Scientist: The target is threonylcarbamoyl-AMP synthase from Pseudomonas.

Target sequence: MVSSWRVQQAAQNIRAGAVIAYPTEAVWGLGCDPWDEEAVYRLLAIKLRPVEKGLILIADNIRQFDFLFEDFPELWLDRMASTWPGPNTWLVPHQNLLPEWITGIHETVALRVTDHPTVRELCALVGPLISTSANPAGRPAARSRLRVEQYFRGQINGVLGGSLGGRRNPSVIRDIATGQVMRAG

Starting minibinder: MTPEERYEARAKKFILRRYLKRLYIIYFALREENEDADEKTEEEKAVIAEIKELLEEINEIPYD

Colleague: All structures and binding effects here are model predictions, so experiments might show something different.

Scientist: Do the binder edits R17Q and E56H together strengthen binding?

Colleague: No, predicted binding gets weaker. On the binder's first helix, R17 lies against the target's E37 and W101 and forms a salt bridge with E37. Glutamine keeps both contacts but offers E37 only a hydrogen bond. Meanwhile, the binder's K13 pairs with E37, and its K21 reaches the backbone of target R15. Position 56, on the second helix, makes no lasting contact either way. Neither edit can be singled out, and both are dropped.

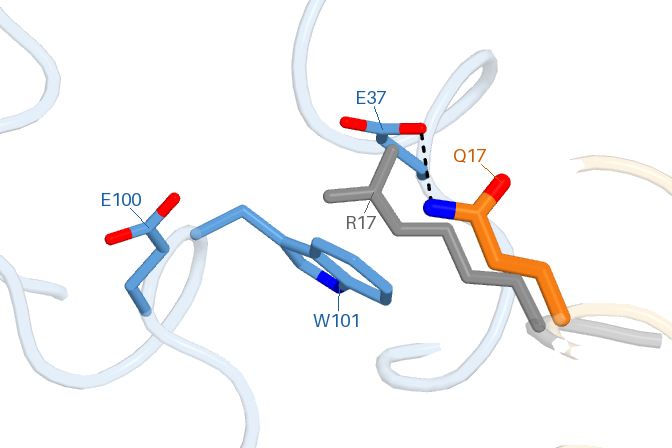
R17Q near target E37, E100 and W101, with the old side chain gray, the new one orange and target residues blue. The close-ups each come from a single predicted structure, whose polar contacts are dashed; the description keeps to bonds found in a majority of the models.

Scientist: Would R17T likely compromise the binder's hold?

Colleague: Unlikely; the hold is predicted to tighten. Threonine gives up the salt bridge but still touches the target's W101. The binder's K13 takes over pairing with E37, and its L20 now also rests on W101. A shorter side chain may let the helix settle against that tryptophan. This variant becomes the working design.

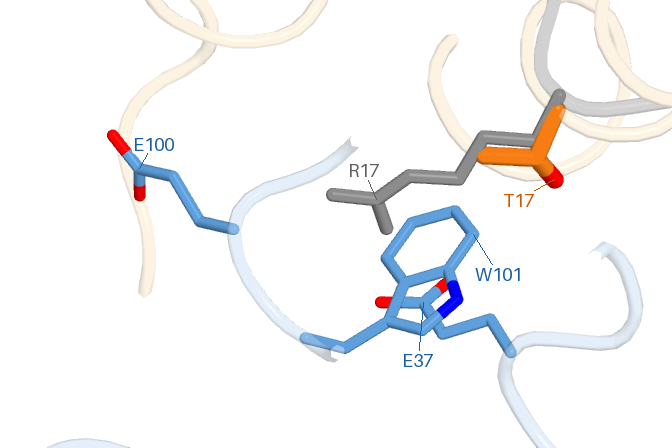
R17T beside target E37, E100 and W101.

Scientist: Do Y24F and F28M confer improved recognition of the target?

Colleague: No, predicted recognition worsens. Both sit on the first helix. F24 still contacts the target's W35 and F67, but without a hydroxyl it loses the hydrogen bond to the backbone of target L97. M28 keeps target F67 and P128 while trading W35 for Q64. The missing hydrogen bond is a plausible cost, though the edits aren't separated.

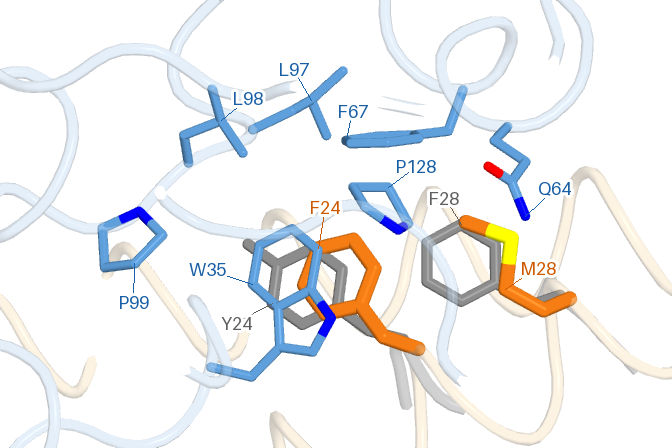
Y24F and F28M among target W35, Q64, F67, L97, L98, P99 and P128.

Scientist: Does L55F strengthen binding?

Colleague: No, binding is predicted to be much weaker. On the second helix, L55 nestles against the target's L97, L98 and P99. With phenylalanine, no reliable bound arrangement emerges. Both side chains are hydrophobic, so I infer that the larger, rigid ring fits this loop poorly.

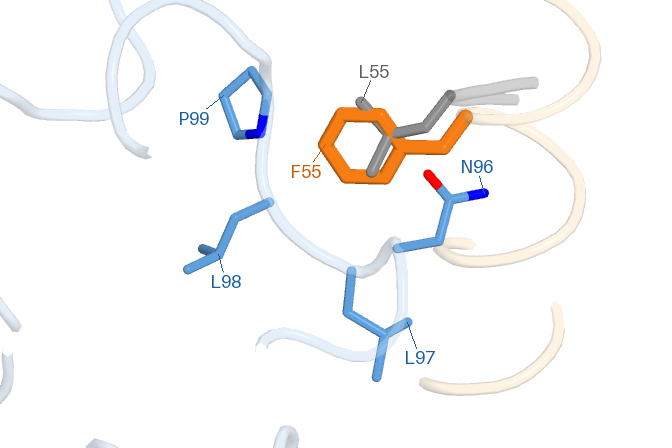
L55F beside target N96, L97, L98 and P99.

Scientist: Would K13P with I51V likely compromise the hold?

Colleague: Yes, the predicted hold suffers badly, and the binder's placement becomes uncertain. K13 supplies the salt bridge to the target's E37, while I51, on the second helix, only grazes target L97. Proline removes the charge and tends to disrupt a helix, making it the likelier culprit, although valine may contribute.

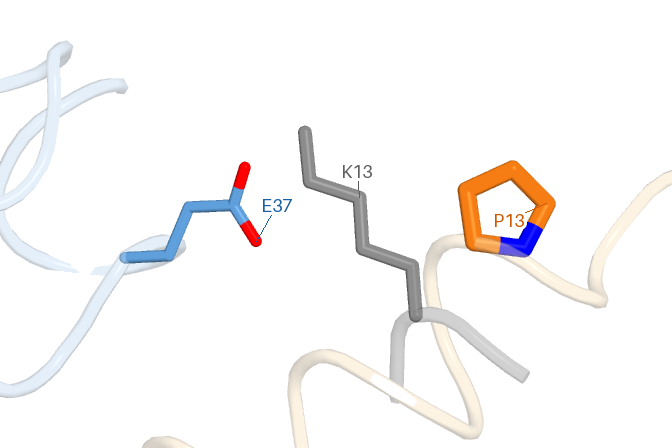
K13P near target E37, with the variant overlaid on the working design's pose.

Scientist: Does K21H improve recognition?

Colleague: No, predicted recognition is essentially unaffected. K21, on the first helix, forms a salt bridge with the target's D33 and lies against W35. Histidine keeps the tryptophan contact and hydrogen-bonds to D33, so a polar partner may be enough there. The working design keeps lysine.

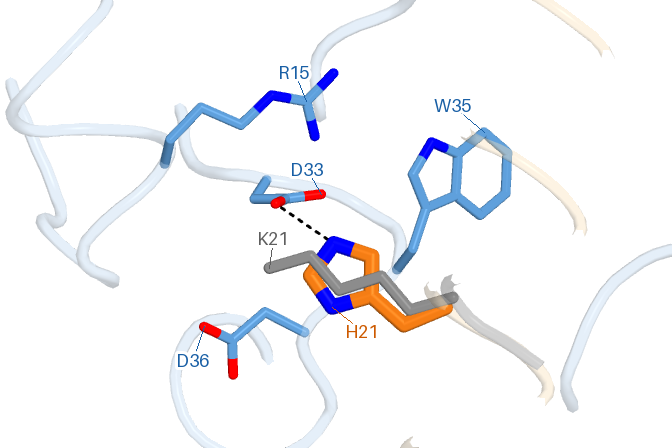
K21H with target R15, D33, W35 and D36.

Scientist: Do K21L and K40L strengthen binding?

Colleague: No, predicted binding gets far weaker. L21 still touches the target's W35 but cannot pair with D33. In the loop between the binder's helices, K40 lies against target D66 and hydrogen-bonds to its backbone, whereas leucine hardly reaches it. The binder's F28 picks up target Q64, but two polar links disappear together, and this variant can't tell their costs apart.

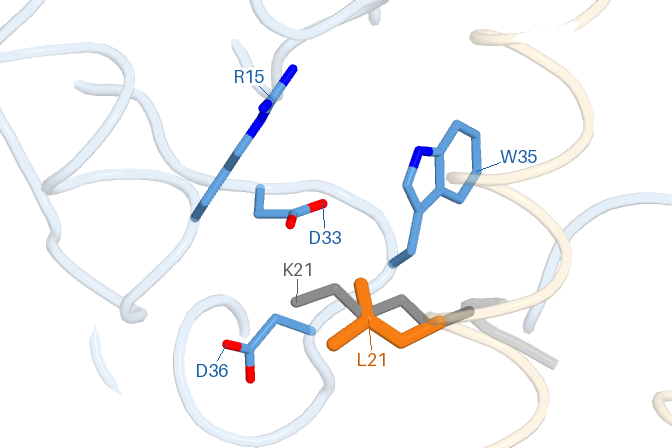
K21L with target R15, D33, W35 and D36.

Scientist: Would K13R with L55F likely compromise the hold?

Colleague: Yes, the prediction is a much poorer hold. Arginine keeps the positive charge, yet only brushes the target's E37, and the salt bridge is gone. F55 does contact target L97, L98 and P99 this time, and the binder's I51 joins in on L97. Since L55F also fares badly alone, it could account for the loss. Touching the same residues apparently doesn't guarantee an equally good fit.

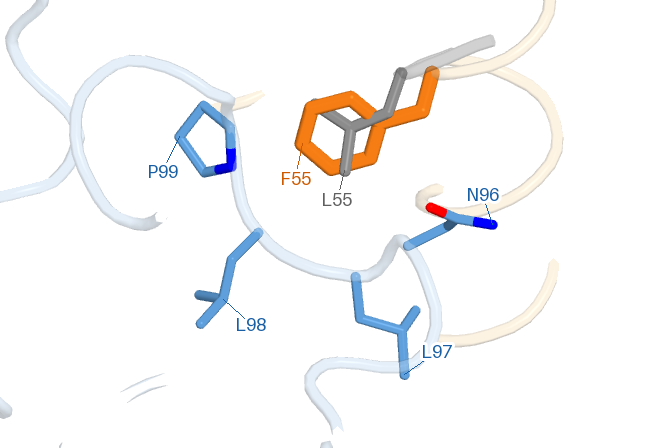
L55F shown against target N96, L97, L98 and P99.

Scientist: Does F28A confer improved recognition?

Colleague: No, recognition is predicted to stay about the same. F28 contacts the target's W35, F67 and P128, and alanine maintains none of that. The binder's I51 gains contact with target L97, which might compensate, but the contacts don't really explain why losing a whole ring costs so little. The edit isn't kept.

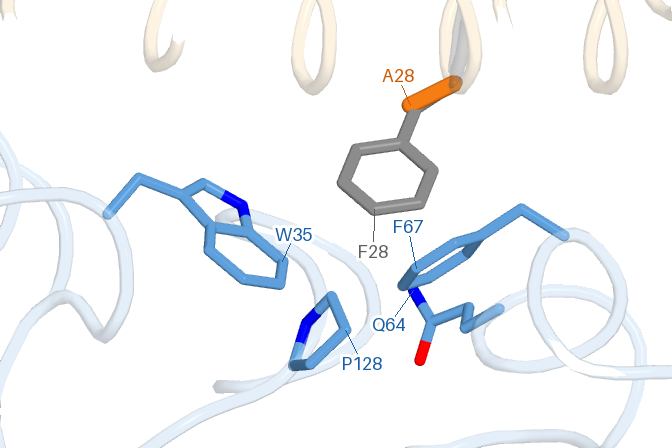
F28A near target W35, Q64, F67 and P128.

Scientist: Does K21L paired with K40N strengthen binding?

Colleague: No, modelled binding is far weaker. N40 preserves the hydrogen bond to the backbone of target D66 and adds one to E70. However, L21 again leaves target D33 without its partner. The binder's L20 also loses target W101, and its Y27 shifts its hydrogen bond from target D66 to the F67 backbone. K21L is common to both poor variants with edits at 40, which points toward it without isolating it.

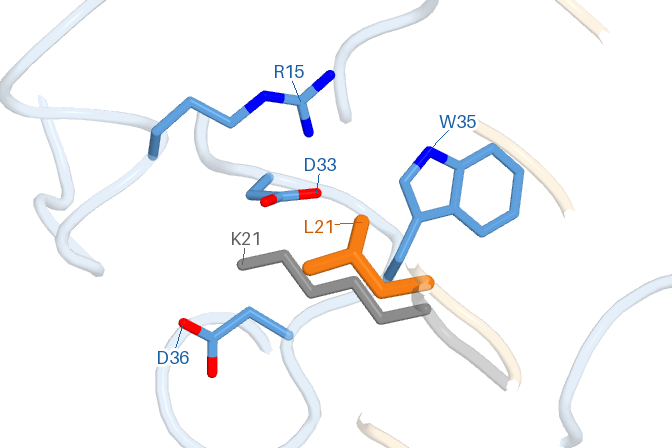
K21L shown beside target R15, D33, W35 and D36.

Scientist: Would D38Y likely compromise the hold?

Colleague: Unlikely; the predicted hold stays about the same. In the binder's connecting loop, D38 only skims the target's R63, and tyrosine only skims target L77. The position seems too peripheral for this swap to matter, and the aspartate stays.

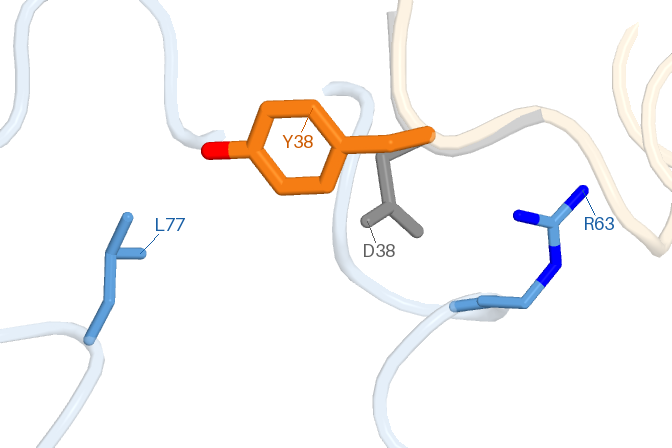
D38Y near target R63 and L77.

Scientist: Does F28Y improve recognition?

Colleague: No, predicted recognition hardly changes. Tyrosine retains the target's W35 and P128, loses F67, and gains Q64, including a hydrogen bond to its backbone. Those changes may cancel out, or the position may simply be tolerant, as alanine suggests. The working design retains F28.

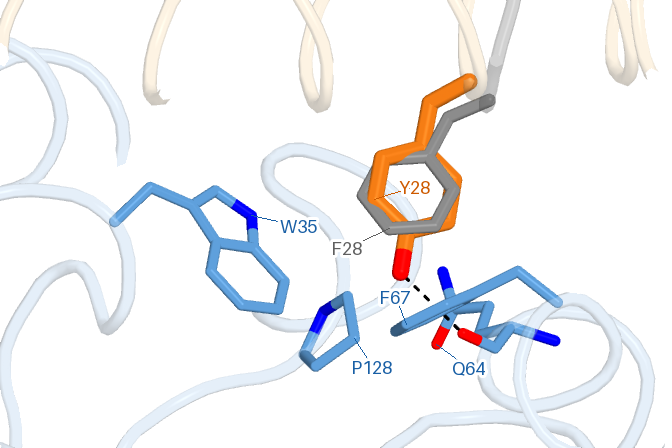
F28Y among target W35, Q64, F67 and P128.

Scientist: Do E8A and F28A together strengthen binding?

Colleague: No, binding is expected to weaken. As before, A28 gives up the ring's contacts while the binder's I51 meets target L97. Position 8, early in the first helix, has no persistent target contact as either residue. F28A alone is about neutral, so E8A or the combination seems responsible, but the contacts don't show how.

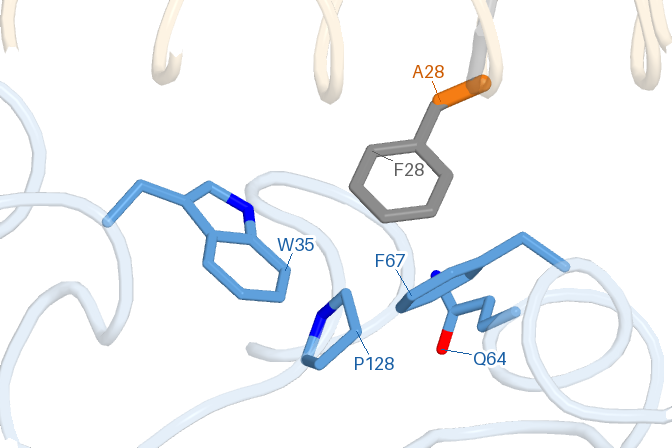
F28A shown with target W35, Q64, F67 and P128.

Scientist: Would K40L with Y63R likely compromise the hold?

Colleague: Unlikely; the prediction is a tighter hold. In the binder's tail, Y63 has no stable contact, but arginine there forms a salt bridge with the target's E100. L40 loses the hydrogen bond to the backbone of target D66 and only brushes D66 and F67. Elsewhere, the binder's K21 gains target D36 and its F28 gains Q64, while its Y24 loses F67.

The new salt bridge is the natural explanation, though neither edit appears alone. The result also adds to the suspicion that K21L causes the earlier loss with K40L. Both edits enter the working design.

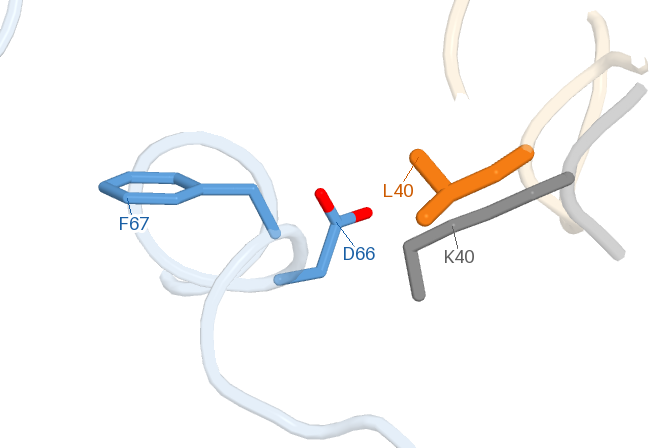
K40L beside target D66 and F67.

Scientist: Does F14L confer improved recognition?

Colleague: No, computed recognition is about equal. Neither side chain at this first-helix position stays in touch with the target, so exchanging one hydrophobic residue for another probably leaves the interface alone. F14 remains.

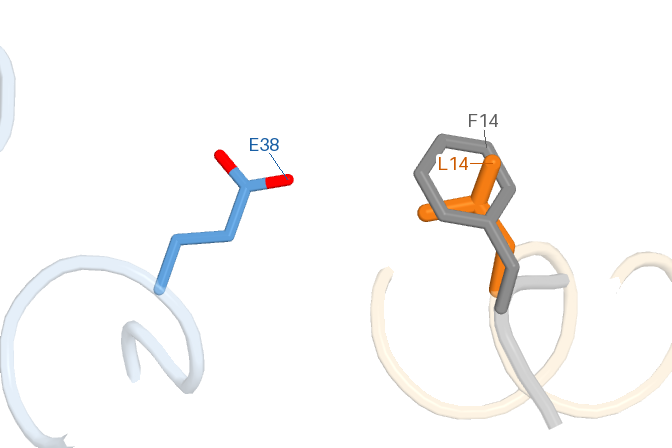
F14L near target E38.

Scientist: Does L55V strengthen binding?

Colleague: No, predicted binding stays about the same. Valine keeps the target's L98, gives up L97 and P99, and picks up N96. The binder's I51 now covers L97, and its K52 and E56 engage N96, while its L20 loses target W101. Neighbors seem able to make up for a smaller side chain here, whereas a larger ring fares badly. The working design keeps leucine.

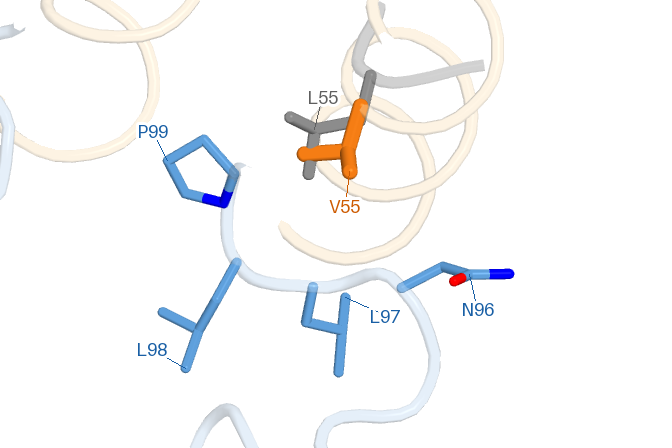
L55V beside target N96, L97, L98 and P99.

Scientist: Would K13Y with F28T likely compromise the hold?

Colleague: Yes, severely, according to the prediction, and no dependable bound pose appears. Tyrosine cannot reproduce K13's salt bridge with the target's E37. Threonine is much smaller than the ring that contacts target W35, Q64, F67 and P128, and its branching suits a helix less well. Since position 28 tolerates alanine, I suspect K13Y, but either edit could matter.

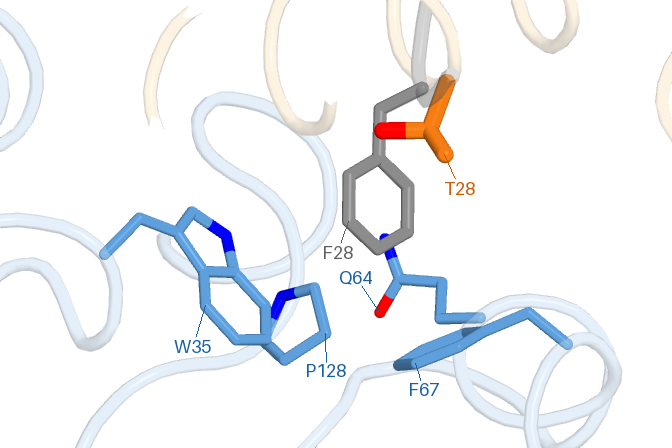
F28T near target W35, Q64, F67 and P128, with the variant overlaid on the working design's pose.

Scientist: Which design comes out best overall?

Colleague: The working design carrying R17T, K40L and Y63R. It is predicted to bind far better than the starting design, with a confidently modelled interface.

Final sequence: MTPEERYEARAKKFILTRYLKRLYIIYFALREENEDADELTEEEKAVIAEIKELLEEINEIPRD

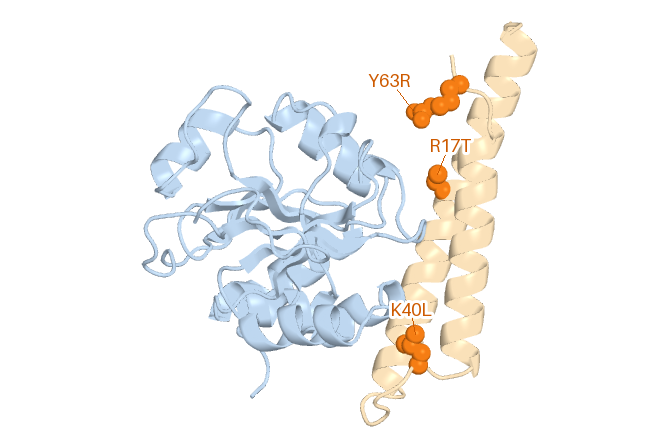
The final complex, with the target pale blue, the binder pale orange and side chains that differ from the start as orange spheres.

Scientist: So what does this target want from a binder?

Colleague: The predictions favor hydrophobic packing bordered by positive charges that meet the target's acidic residues. Binder K13 pairs with target E37, binder K21 with D33 and D36, and binder R63 with E100. Histidine also serves at 21. At 17, the small threonine is preferred to arginine, and it shares target W101 with the binder's L20.

In the middle, binder Y24 rests on target W35 and P99 and hydrogen-bonds to the L97 backbone. Binder F28 covers target W35, Q64, F67 and P128, though tyrosine or alanine does about as well. On the second helix, I48, K52 and L55 lie along target L97, and position 55 suits a modest aliphatic side chain, leucine or valine. Binder Y27 and R31 engage target D66, and the backbones of binder R31, N34 and A37 hydrogen-bond to target R63, but no variant edits those positions.

The clearest thing to avoid is phenylalanine at 55. The predictions also discourage replacing K13, putting leucine at 21 and removing the Y24 hydroxyl, although each of those warnings rests on paired edits.